Study notes on a nanobody against an AsnC-family regulator from Loktanella

The target is a transcriptional regulator of the AsnC family from Loktanella, possibly a single domain of it; proteins of this family control genes in bacteria and archaea. Its sequence is: MTTCVFVQIRCTPGTTYDVADAIALREIHSELYSTSGDFDLLMKAYVPTDRDVGHFINESVAGIKGIERTLTTLTFKAF

The binder is a nanobody, a single antibody domain that usually binds through three loops, CDR1, CDR2 and CDR3. The starting sequence is: DVQLVESGGGLVQPGGSLRLSCAASESDFRYLTMAWYRQGPGEQRELVAVITFRDKTRYADSVKGRFTISRDNAKNMVYLLMSNLRPEDTAVYYCNRGRGEPWGQGTQVTVSS

Predicted starting complex, target first:
């Protein structure tokens, strides 16, 4: 069982594609987009239900240079 | 949506080579990260190789030095060149967008003497 989450990622200026590339190599995401606004990337990911969501996301992106912060949005029901 | 069609599988002897192809139907192909997975009899699907939109690659330890992933953005194709094939490489091979869904039918590779 997994929970769908969306993670917005703010990157150090000039690093967005490097961050996206590192995420892609790790295969963390099901979908990954560049975005406008206060965040630079939007990632859709599935987190195992027996795992802490915050811990899982932090471990998943550990060591990727250029991430300034993340904002994780949990989902409850798809319509 | 991108539609992905795998081809190029077949029967090959140990030590042989085979090139798998993955055709994409989408014009934005050059911005996609693509991967090959395989599933052997009674096994779970496992990652084989990844190529990112910036052409960086990663390989499963079991295939490093023997398999090469590549892409041709002009033709919207991803390839997996498999060399020095072993019986344990026998599987259905799938291409996909990282961990994306849905999976296609795949292409069967059988390595047998």
């Amino acid at each position: 069982m997994t929970t769908c989450v969306f993670v917005q990622i703010r990157c150090t200026p000039g690093t967005t594609y490097d961050v996206a590339d590192a995420i892609a190599l790790r295969e963390i995401h099901s979908e990954l987009y560049s975005t406008s606004g206060d965040f630079d990337l939007l990632m859709k990911a599935y987190v195992p239900t027996d795992r802490d969501v915050g811990h899982f996301i932090n471990e998943s992106v550990a060591g990727i240079k250029g991430i300034e912060r993340t904002l994780t949005t949990l989902t409850f029901k798809a319509f | 949506d991108v539609q992905l069609v795998e081809s190029g599988g077949g029967l090959v002897q140990p030590g042989g080579s085979l090139r798998l192809s993955c055709a994409a139907s989408e014009s934005d192909f050059r911005y996609l990260t693509m991967a090959w997975y395989r599933q052997g009899p009674g096994e779970q699907r496992e990652l084989v190789a990844v190529i990112t939109f910036r052409d960086k690659t990663r390989y499963a330890d079991s295939v490093k030095g023997r398999f090469t992933i590549s892409r041709d953005n002009a033709k919207n194709m991803v390839y997996l060149l498999m060399s020095n094939l072993r019986p344990e490489d026998t599987a259905v091979y799938y291409c996909n967008r990282g961990r994306g869904e849905p999976w296609g039918q795949g292409t069967q590779v059988t390595v047998s003497s």

Residues are numbered in order along each chain, not by an antibody scheme. The target site combines a helical stretch (Tyr17, Asp18, Ala20, Asp21, Ala24, Leu25, Arg26), a turn with Glu27 and His29, and strand residues Ser30, Glu31 and Tyr46. It therefore offers acidic groups beside small and greasy surfaces. Structures and effects alike come from computation, with interface scores standing in for experiment. The starting nanobody has no reliably modelled position on the target. Each design below changes the running best, which at first is the start.

Problem: F53Y/R58T alters two CDR2 residues. Phe53 gains a hydroxyl, and Arg58 becomes a short, uncharged threonine. Is the pair expected to help?

Solution: No, predicted binding is reduced, and the start remains the running best. Neither the old residues nor the new ones are placed reliably against the target, so the contacts cannot explain the loss or divide it between the two mutations.

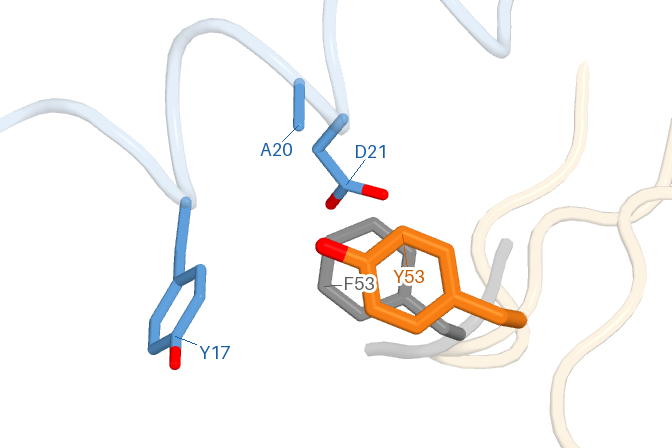
F53Y in close-up, with the old side chain in gray, the new one in orange and the target's Tyr17, Ala20 and Asp21 in blue. Dashes in these pictures mark polar contacts in a single prediction; the text goes by what most predictions agree on, which may be fewer bonds.

Problem: R54I replaces a long, positive side chain in CDR2 with a branched, greasy one. What happens to predicted binding when the charge goes?

Solution: The mutation is predicted to impair binding, and it is not kept. Arg54 has no dependable position before the change, and Ile54 has none after it. The model offers no contact on which to base a reason.

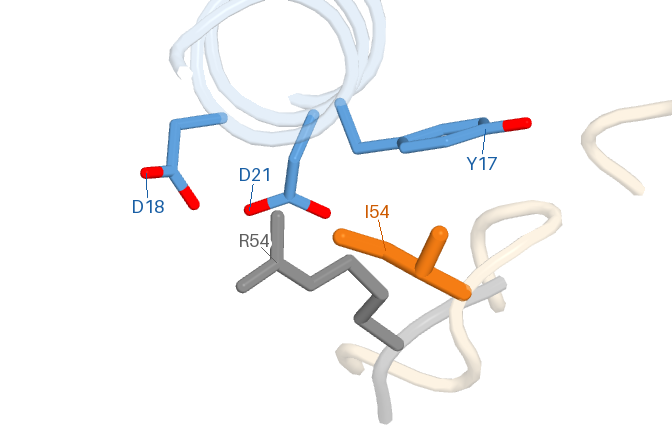
R54I in close-up, with the target's Tyr17, Asp18 and Asp21.

Problem: R58P/G100P puts a proline in CDR2 and another in CDR3. Proline stiffens a backbone, while glycine leaves it flexible. Does stiffening both loops pay?

Solution: The predicted effect is negative, so the start stays in place. Proline may hold the loops in unsuitable shapes, but this is only a general possibility, since no trustworthy pose exists on either side of the change. The two mutations cannot be judged separately.

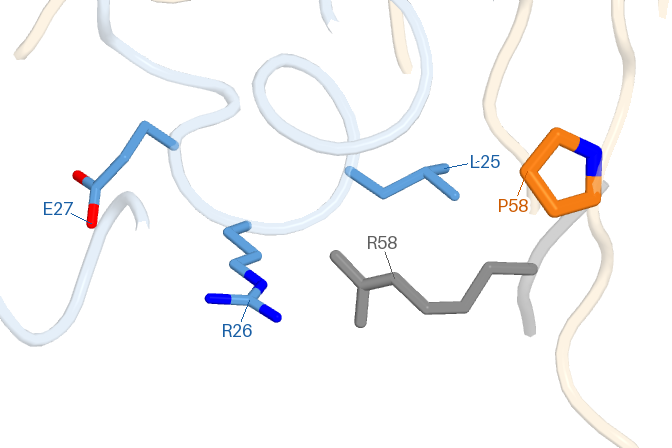
R58P in close-up, with the target's Leu25, Arg26 and Glu27.

Problem: V50N/T52L swaps characters within CDR2. Position 50 turns from greasy to polar, and position 52 from polar to greasy. Is the exchange a gain or a loss?

Solution: It is a predicted loss, and neither mutation is carried forward. Both versions lack a settled placement on the target, so the cause stays open.

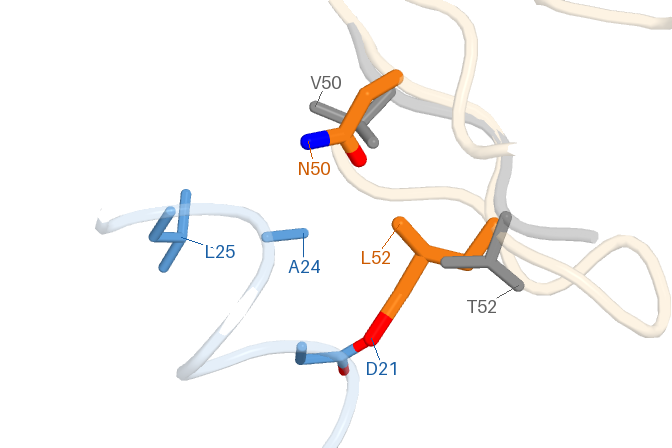
V50N and T52L in close-up, with the old binder laid onto the new pose and the target's Asp21, Ala24 and Leu25 drawn.

Problem: R54M returns to position 54 of CDR2. Methionine is uncharged like isoleucine, but its chain is unbranched and more flexible. What is the predicted effect?

Solution: Predicted binding is improved, and R54M enters the running best. Arg54 had no reliable placement, whereas Met54 rests against the target's Tyr17 and Asp21, and its backbone hydrogen-bonds to Asp21. A flexible, nonpolar chain probably suits the face of Tyr17. Since Ile54 brought no such gain, losing the charge does not seem to be enough.

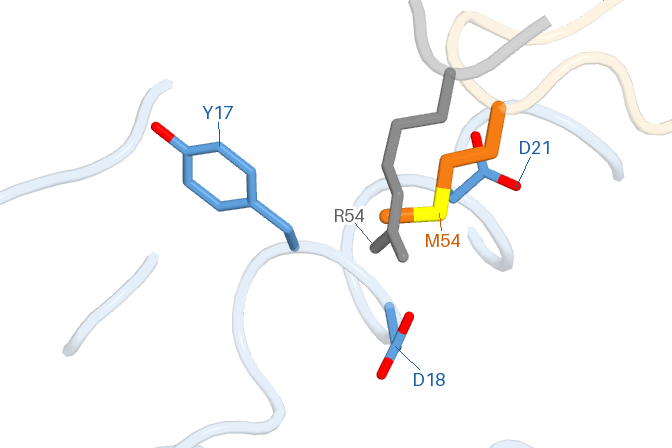
R54M in close-up, with the target's Tyr17, Asp18 and Asp21.

Problem: R99Y, in CDR3, trades a positive chain for an aromatic one. Does a broad ring serve this position better?

Solution: Predicted binding is essentially unchanged, and the running best keeps Arg99. The arginine only grazes the target's Ser30, while Tyr99 lies more fully against Ser30 and Glu31. Elsewhere, the binder's Val50 loses its contact with Leu25. That loss may offset the new contact.

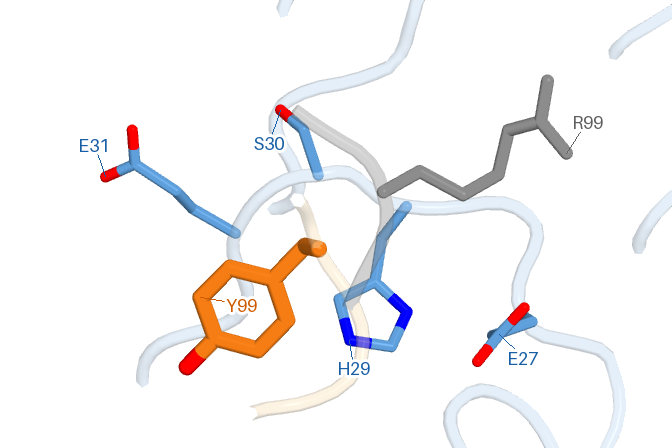
R99Y in close-up, with the target's Glu27, His29, Ser30 and Glu31.

Problem: T52H/F53W enlarges two neighbors in CDR2, threonine to histidine and phenylalanine to tryptophan. Can the site take the extra bulk?

Solution: Apparently not: the pair brings a large predicted loss and is dropped. In the running best, Thr52 hydrogen-bonds to Asp21 and touches Asp21, Ala24 and Leu25, while Phe53 covers Ala20 and Asp21. With both replaced, the model no longer gives a reliable pose. Crowding is a likely reason, though either mutation could be responsible.

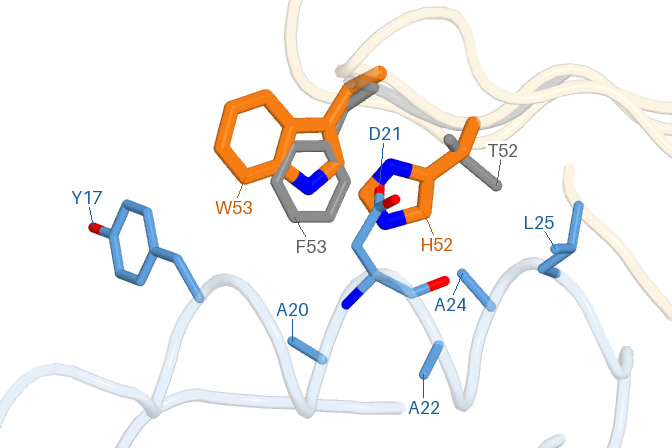
T52H and F53W in close-up, laid onto the earlier design's pose, with the target's Tyr17, Ala20, Asp21, Ala22, Ala24 and Leu25.

Problem: R58M, in CDR2, keeps a long side chain but removes its charge and its hydrogen-bonding groups. Is length alone sufficient?

Solution: R58M is expected to hurt, and Arg58 stays. The arginine's side chain hydrogen-bonds to the backbone of the target's Leu25 and Arg26 and also lies on Leu25. Met58 keeps only the contact with Leu25. The missing polar contacts probably account for the loss.

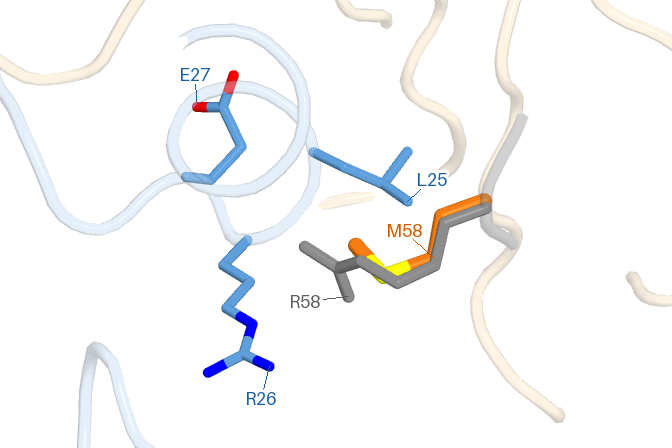
R58M in close-up, with the target's Leu25, Arg26 and Glu27.

Problem: T33V/A35V places two valines in CDR1. One replaces a hydroxyl with a methyl group, and the other enlarges an alanine. What does the added grease do?

Solution: Predicted binding is reduced, and both mutations are left out. Val33 still touches Ala24, as Thr33 did, but Val35 loses the slight contact Ala35 had with Glu27. Farther off, Tyr37 loses its hydrogen bond to Glu27 and Val50 its contact with Leu25, although Arg58 gains a salt bridge with Glu27. The added bulk may have shifted the fit, but the pair does not show which valine matters.

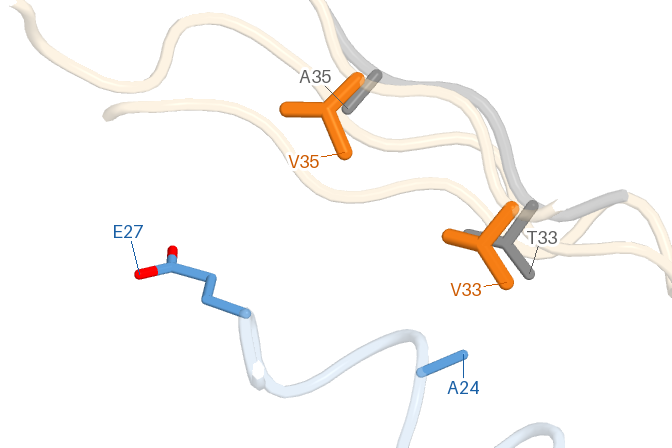
T33V and A35V in close-up, with the target's Ala24 and Glu27.

Problem: T33V/R58K combines a CDR1 change with a CDR2 change. Lysine keeps the positive charge of arginine but has fewer hydrogen-bonding groups. Is charge what counts at position 58?

Solution: The predicted effect is strongly negative, and the running best is unaltered. Before the change, Thr33 touches Ala24, and Arg58 hydrogen-bonds to the backbone of Leu25 and Arg26. Afterward there is no reliable pose. Lysine may be a poor stand-in for arginine's several polar contacts, but T33V is present too, so the blame cannot be assigned.

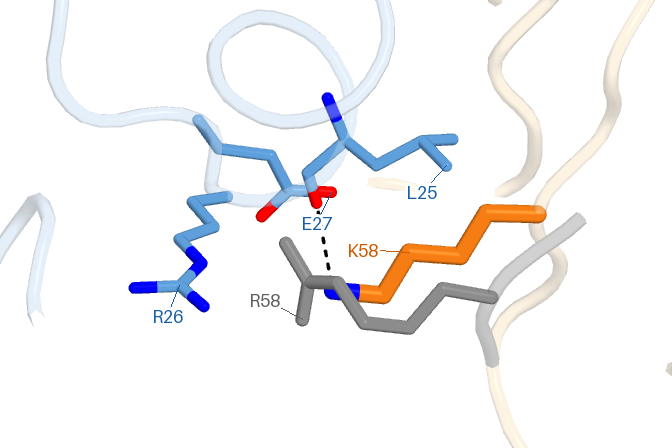
R58K in close-up, with the target's Leu25, Arg26 and Glu27.

Problem: R99N shortens the CDR3 arginine to a small, neutral, polar residue. How much does the long charged chain contribute?

Solution: Little, by this prediction: binding is about the same, and Arg99 is retained. Both Arg99 and Asn99 make only a marginal contact with the target's Ser30, which fits the absence of a clear effect.

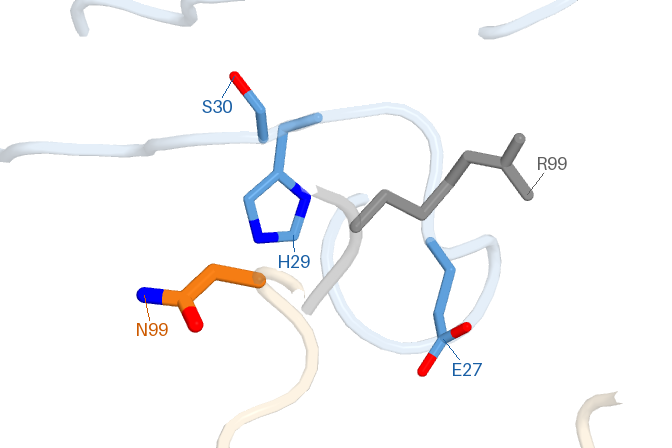
R99N in close-up, with the target's Glu27, His29 and Ser30.

Problem: T33I/V50W adds greasy bulk at two positions, modestly in CDR1 and heavily in CDR2. Does a larger nonpolar surface help?

Solution: The pair is predicted to impair binding severely, and it is discarded. Thr33 had touched Ala24, and Val50 had sat against Leu25 and Glu27. With Ile33 and Trp50 the model finds no dependable arrangement. Too much bulk is a plausible cause, but the two mutations are not separated.

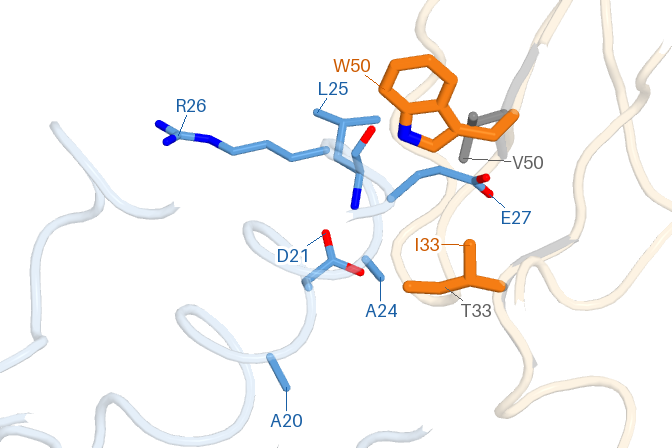
T33I and V50W in close-up, laid onto the earlier design's pose, with the target's Ala20, Asp21, Ala24, Leu25, Arg26 and Glu27.

Problem: V50L/K56N makes two smaller changes in CDR2. Valine becomes a slightly longer leucine, and a positive lysine becomes a short, neutral asparagine. What is the net effect?

Solution: It is a predicted gain, and both mutations join the running best. Leu50 keeps the contacts with Leu25 and Glu27. Lys56 had a salt bridge with Asp21, which Asn56 replaces with a hydrogen bond while still touching Leu25. Phe53 now reaches Tyr17, and Arg58 gives up its contact with Leu25 but forms a salt bridge with Glu27. That new charge pairing may contribute, though the gain belongs to the pair as a whole.

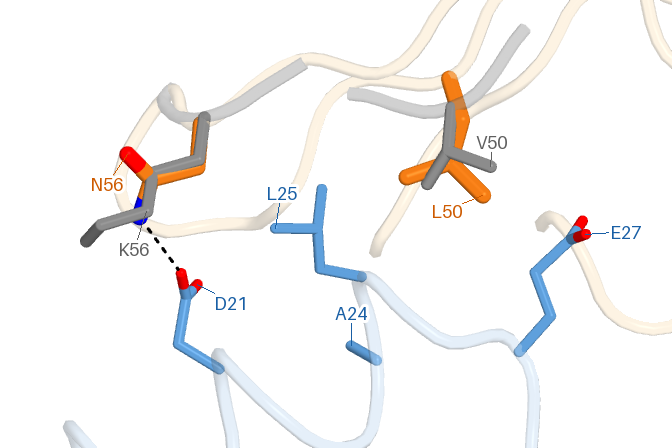
V50L and K56N in close-up, with the target's Asp21, Ala24, Leu25 and Glu27.

Problem: T57I, also in CDR2, exchanges a polar branched side chain for a greasy one. Does this position respond?

Solution: Yes, predicted binding is improved, and T57I is kept. Yet Thr57 and Ile57 both make only a slight contact with the target's Leu25. The listed contacts do not explain the gain.

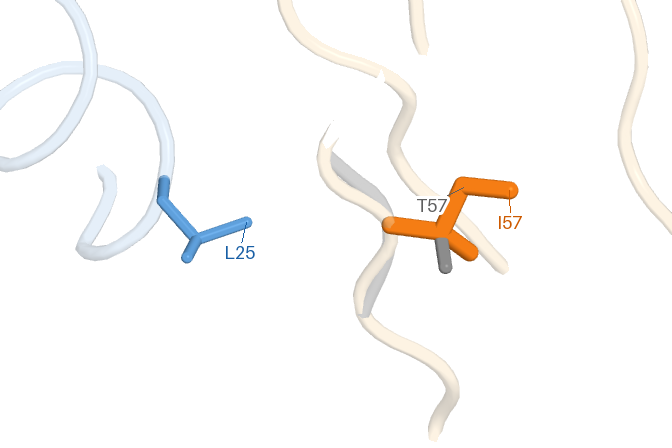
T57I in close-up, with the target's Leu25.

Problem: F53R/M54Y remakes the tip of CDR2. An aromatic residue becomes a charged one, and the flexible methionine becomes an aromatic. Can the two positions change roles?

Solution: The exchange is expected to hurt badly, so Phe53 and Met54 remain. Phe53 covers Tyr17, Ala20 and Asp21. Met54 touches Tyr17, Asp18 and Asp21, and its backbone hydrogen-bonds to Asp21. After the change no pose can be trusted. Losing the greasy surface of Phe53 is one possible reason, but the mutations were made together.

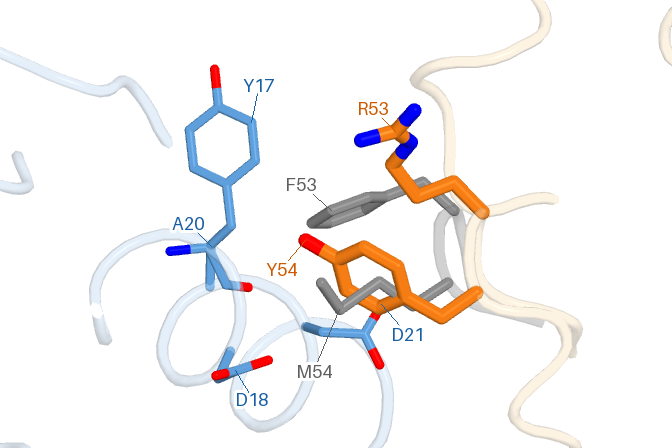
F53R and M54Y in close-up, laid onto the earlier design's pose, with the target's Tyr17, Asp18, Ala20 and Asp21.

Problem: Y31V trims a large aromatic in CDR1 to a small greasy residue. Is the ring needed?

Solution: Predicted binding is reduced without it, and Tyr31 stays. Its contact with the target's Tyr17 was slight, and Val31 has no lasting one. Meanwhile Met54 loses its contact with Asp18 and its backbone hydrogen bond to Asp21, while Tyr37 gains contact with Glu27. Tyr31 may help indirectly, by supporting the way CDR2 sits.

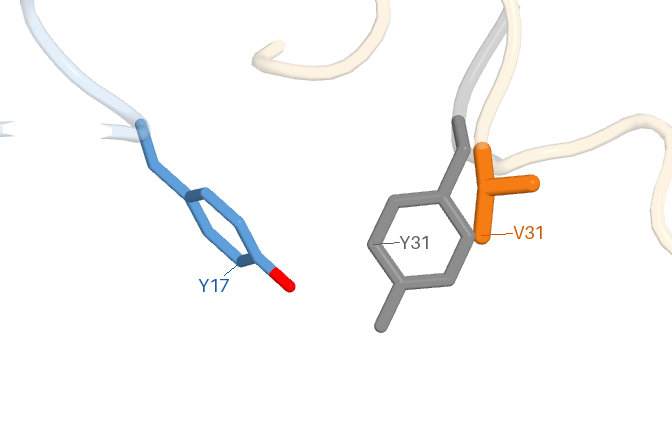
Y31V in close-up, with the target's Tyr17.

Problem: G100F/E101Y puts two aromatics side by side in CDR3, replacing a residue with no side chain and a negative one. Can this loop do more?

Solution: The predicted effect is positive, and both mutations are carried forward. Gly100 and Glu101 made no lasting contact. Phe100 now lies against His29, Ser30 and Tyr46, and Tyr101 lightly touches Ser30 and Glu31. New aromatic surface, mostly from Phe100, probably helps, though the pair was never split.

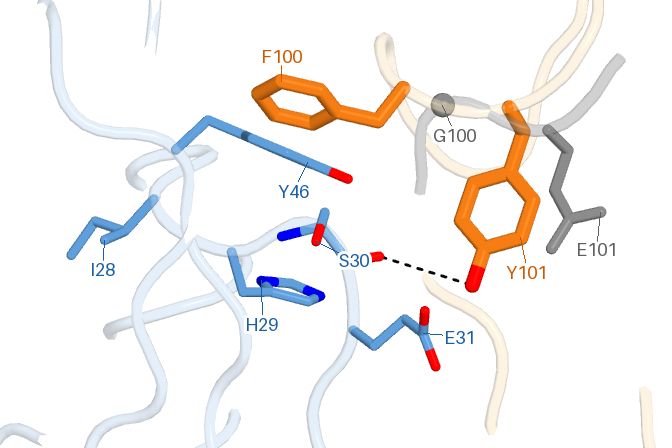
G100F and E101Y in close-up, with the target's Ile28, His29, Ser30, Glu31 and Tyr46.

Problem: M54T/R58K changes two CDR2 positions met before. Threonine is shorter and more polar than methionine, and lysine keeps the charge of arginine. Will polar and charged substitutes do?

Solution: No, this is a large predicted loss, and the running best stands. Thr54 still touches Asp21 and hydrogen-bonds to it, in place of Met54's backbone bond. Lys58 keeps the hydrogen bond to the backbone of Leu25 but loses the salt bridge with Glu27, and Thr52 loses its contact with Ala24. The missing salt bridge is a reasonable suspect, but the two mutations are not isolated.

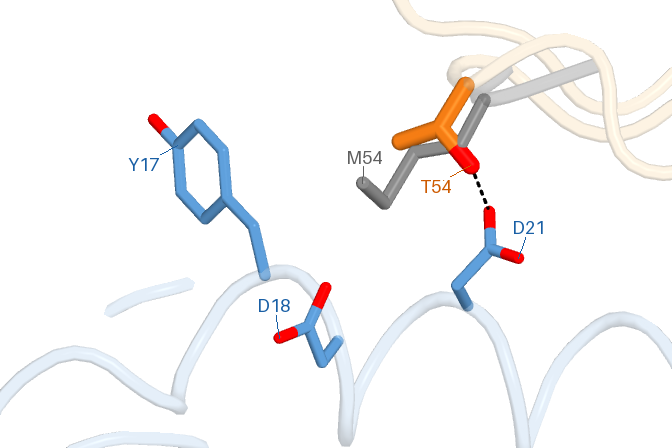
M54T in close-up, with the target's Tyr17, Asp18 and Asp21.

The overall best therefore carries R54M, V50L, K56N, T57I, G100F and E101Y. Its predicted binding is far better than that of the start, and its modelled pose is confident. Its sequence is: DVQLVESGGGLVQPGGSLRLSCAASESDFRYLTMAWYRQGPGEQRELVALITFMDNIRYADSVKGRFTISRDNAKNMVYLLMSNLRPEDTAVYYCNRGRFYPWGQGTQVTVSS

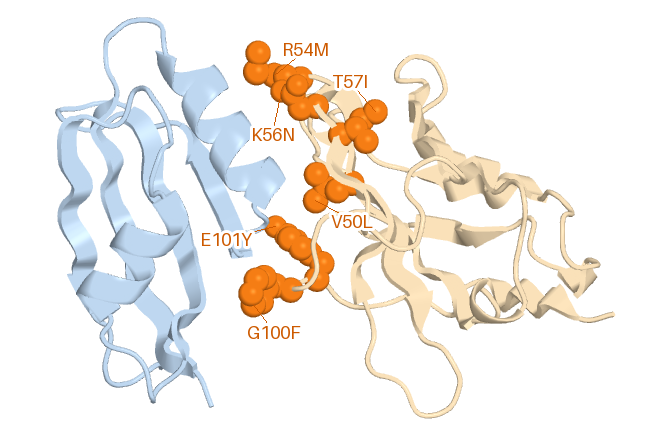
The whole final complex, with the target in pale blue, the binder in pale orange and the side chains that differ from the start as orange spheres.

What does this target want from a binder? The predictions favor a CDR2 that covers the helix and ends at Glu27. Position 58 is best left as arginine, which bonds to the backbone of Leu25 and pairs with Glu27. Methionine there did worse on its own, and threonine, proline and lysine did worse alongside other changes. Position 54 favors flexible methionine over arginine or isoleucine; tyrosine and threonine also fared badly, but only in pairs.

Around them, Thr52 and Asn56 offer small polar groups to Asp21, Phe53 lays an aromatic on Tyr17 and Ala20, and Leu50 fits a medium-sized greasy chain against Leu25. Every pair that replaced Thr52 or Phe53 lost, as did those placing asparagine or tryptophan at 50, so these preferences are likely but not isolated. Isoleucine at 57 is favored for reasons the contacts do not show.

In CDR1, Tyr31 is worth keeping, and Thr33, beside Ala24, is safest unchanged, since its replacements lost in every pair tried. In CDR3, an aromatic at 100 appears useful against His29, Ser30 and Tyr46, with tyrosine at 101 as its tested partner. Position 99 tolerates change: tyrosine and asparagine matched arginine, although in the final model Arg99 does hydrogen-bond to the backbone of Glu27.

The things to avoid are heavy bulk in the middle of CDR2, loss of the arginine at 58, and the assumption that any greasy or any positive residue will do. All of this is advice from predictions, and whether the final design binds remains unknown.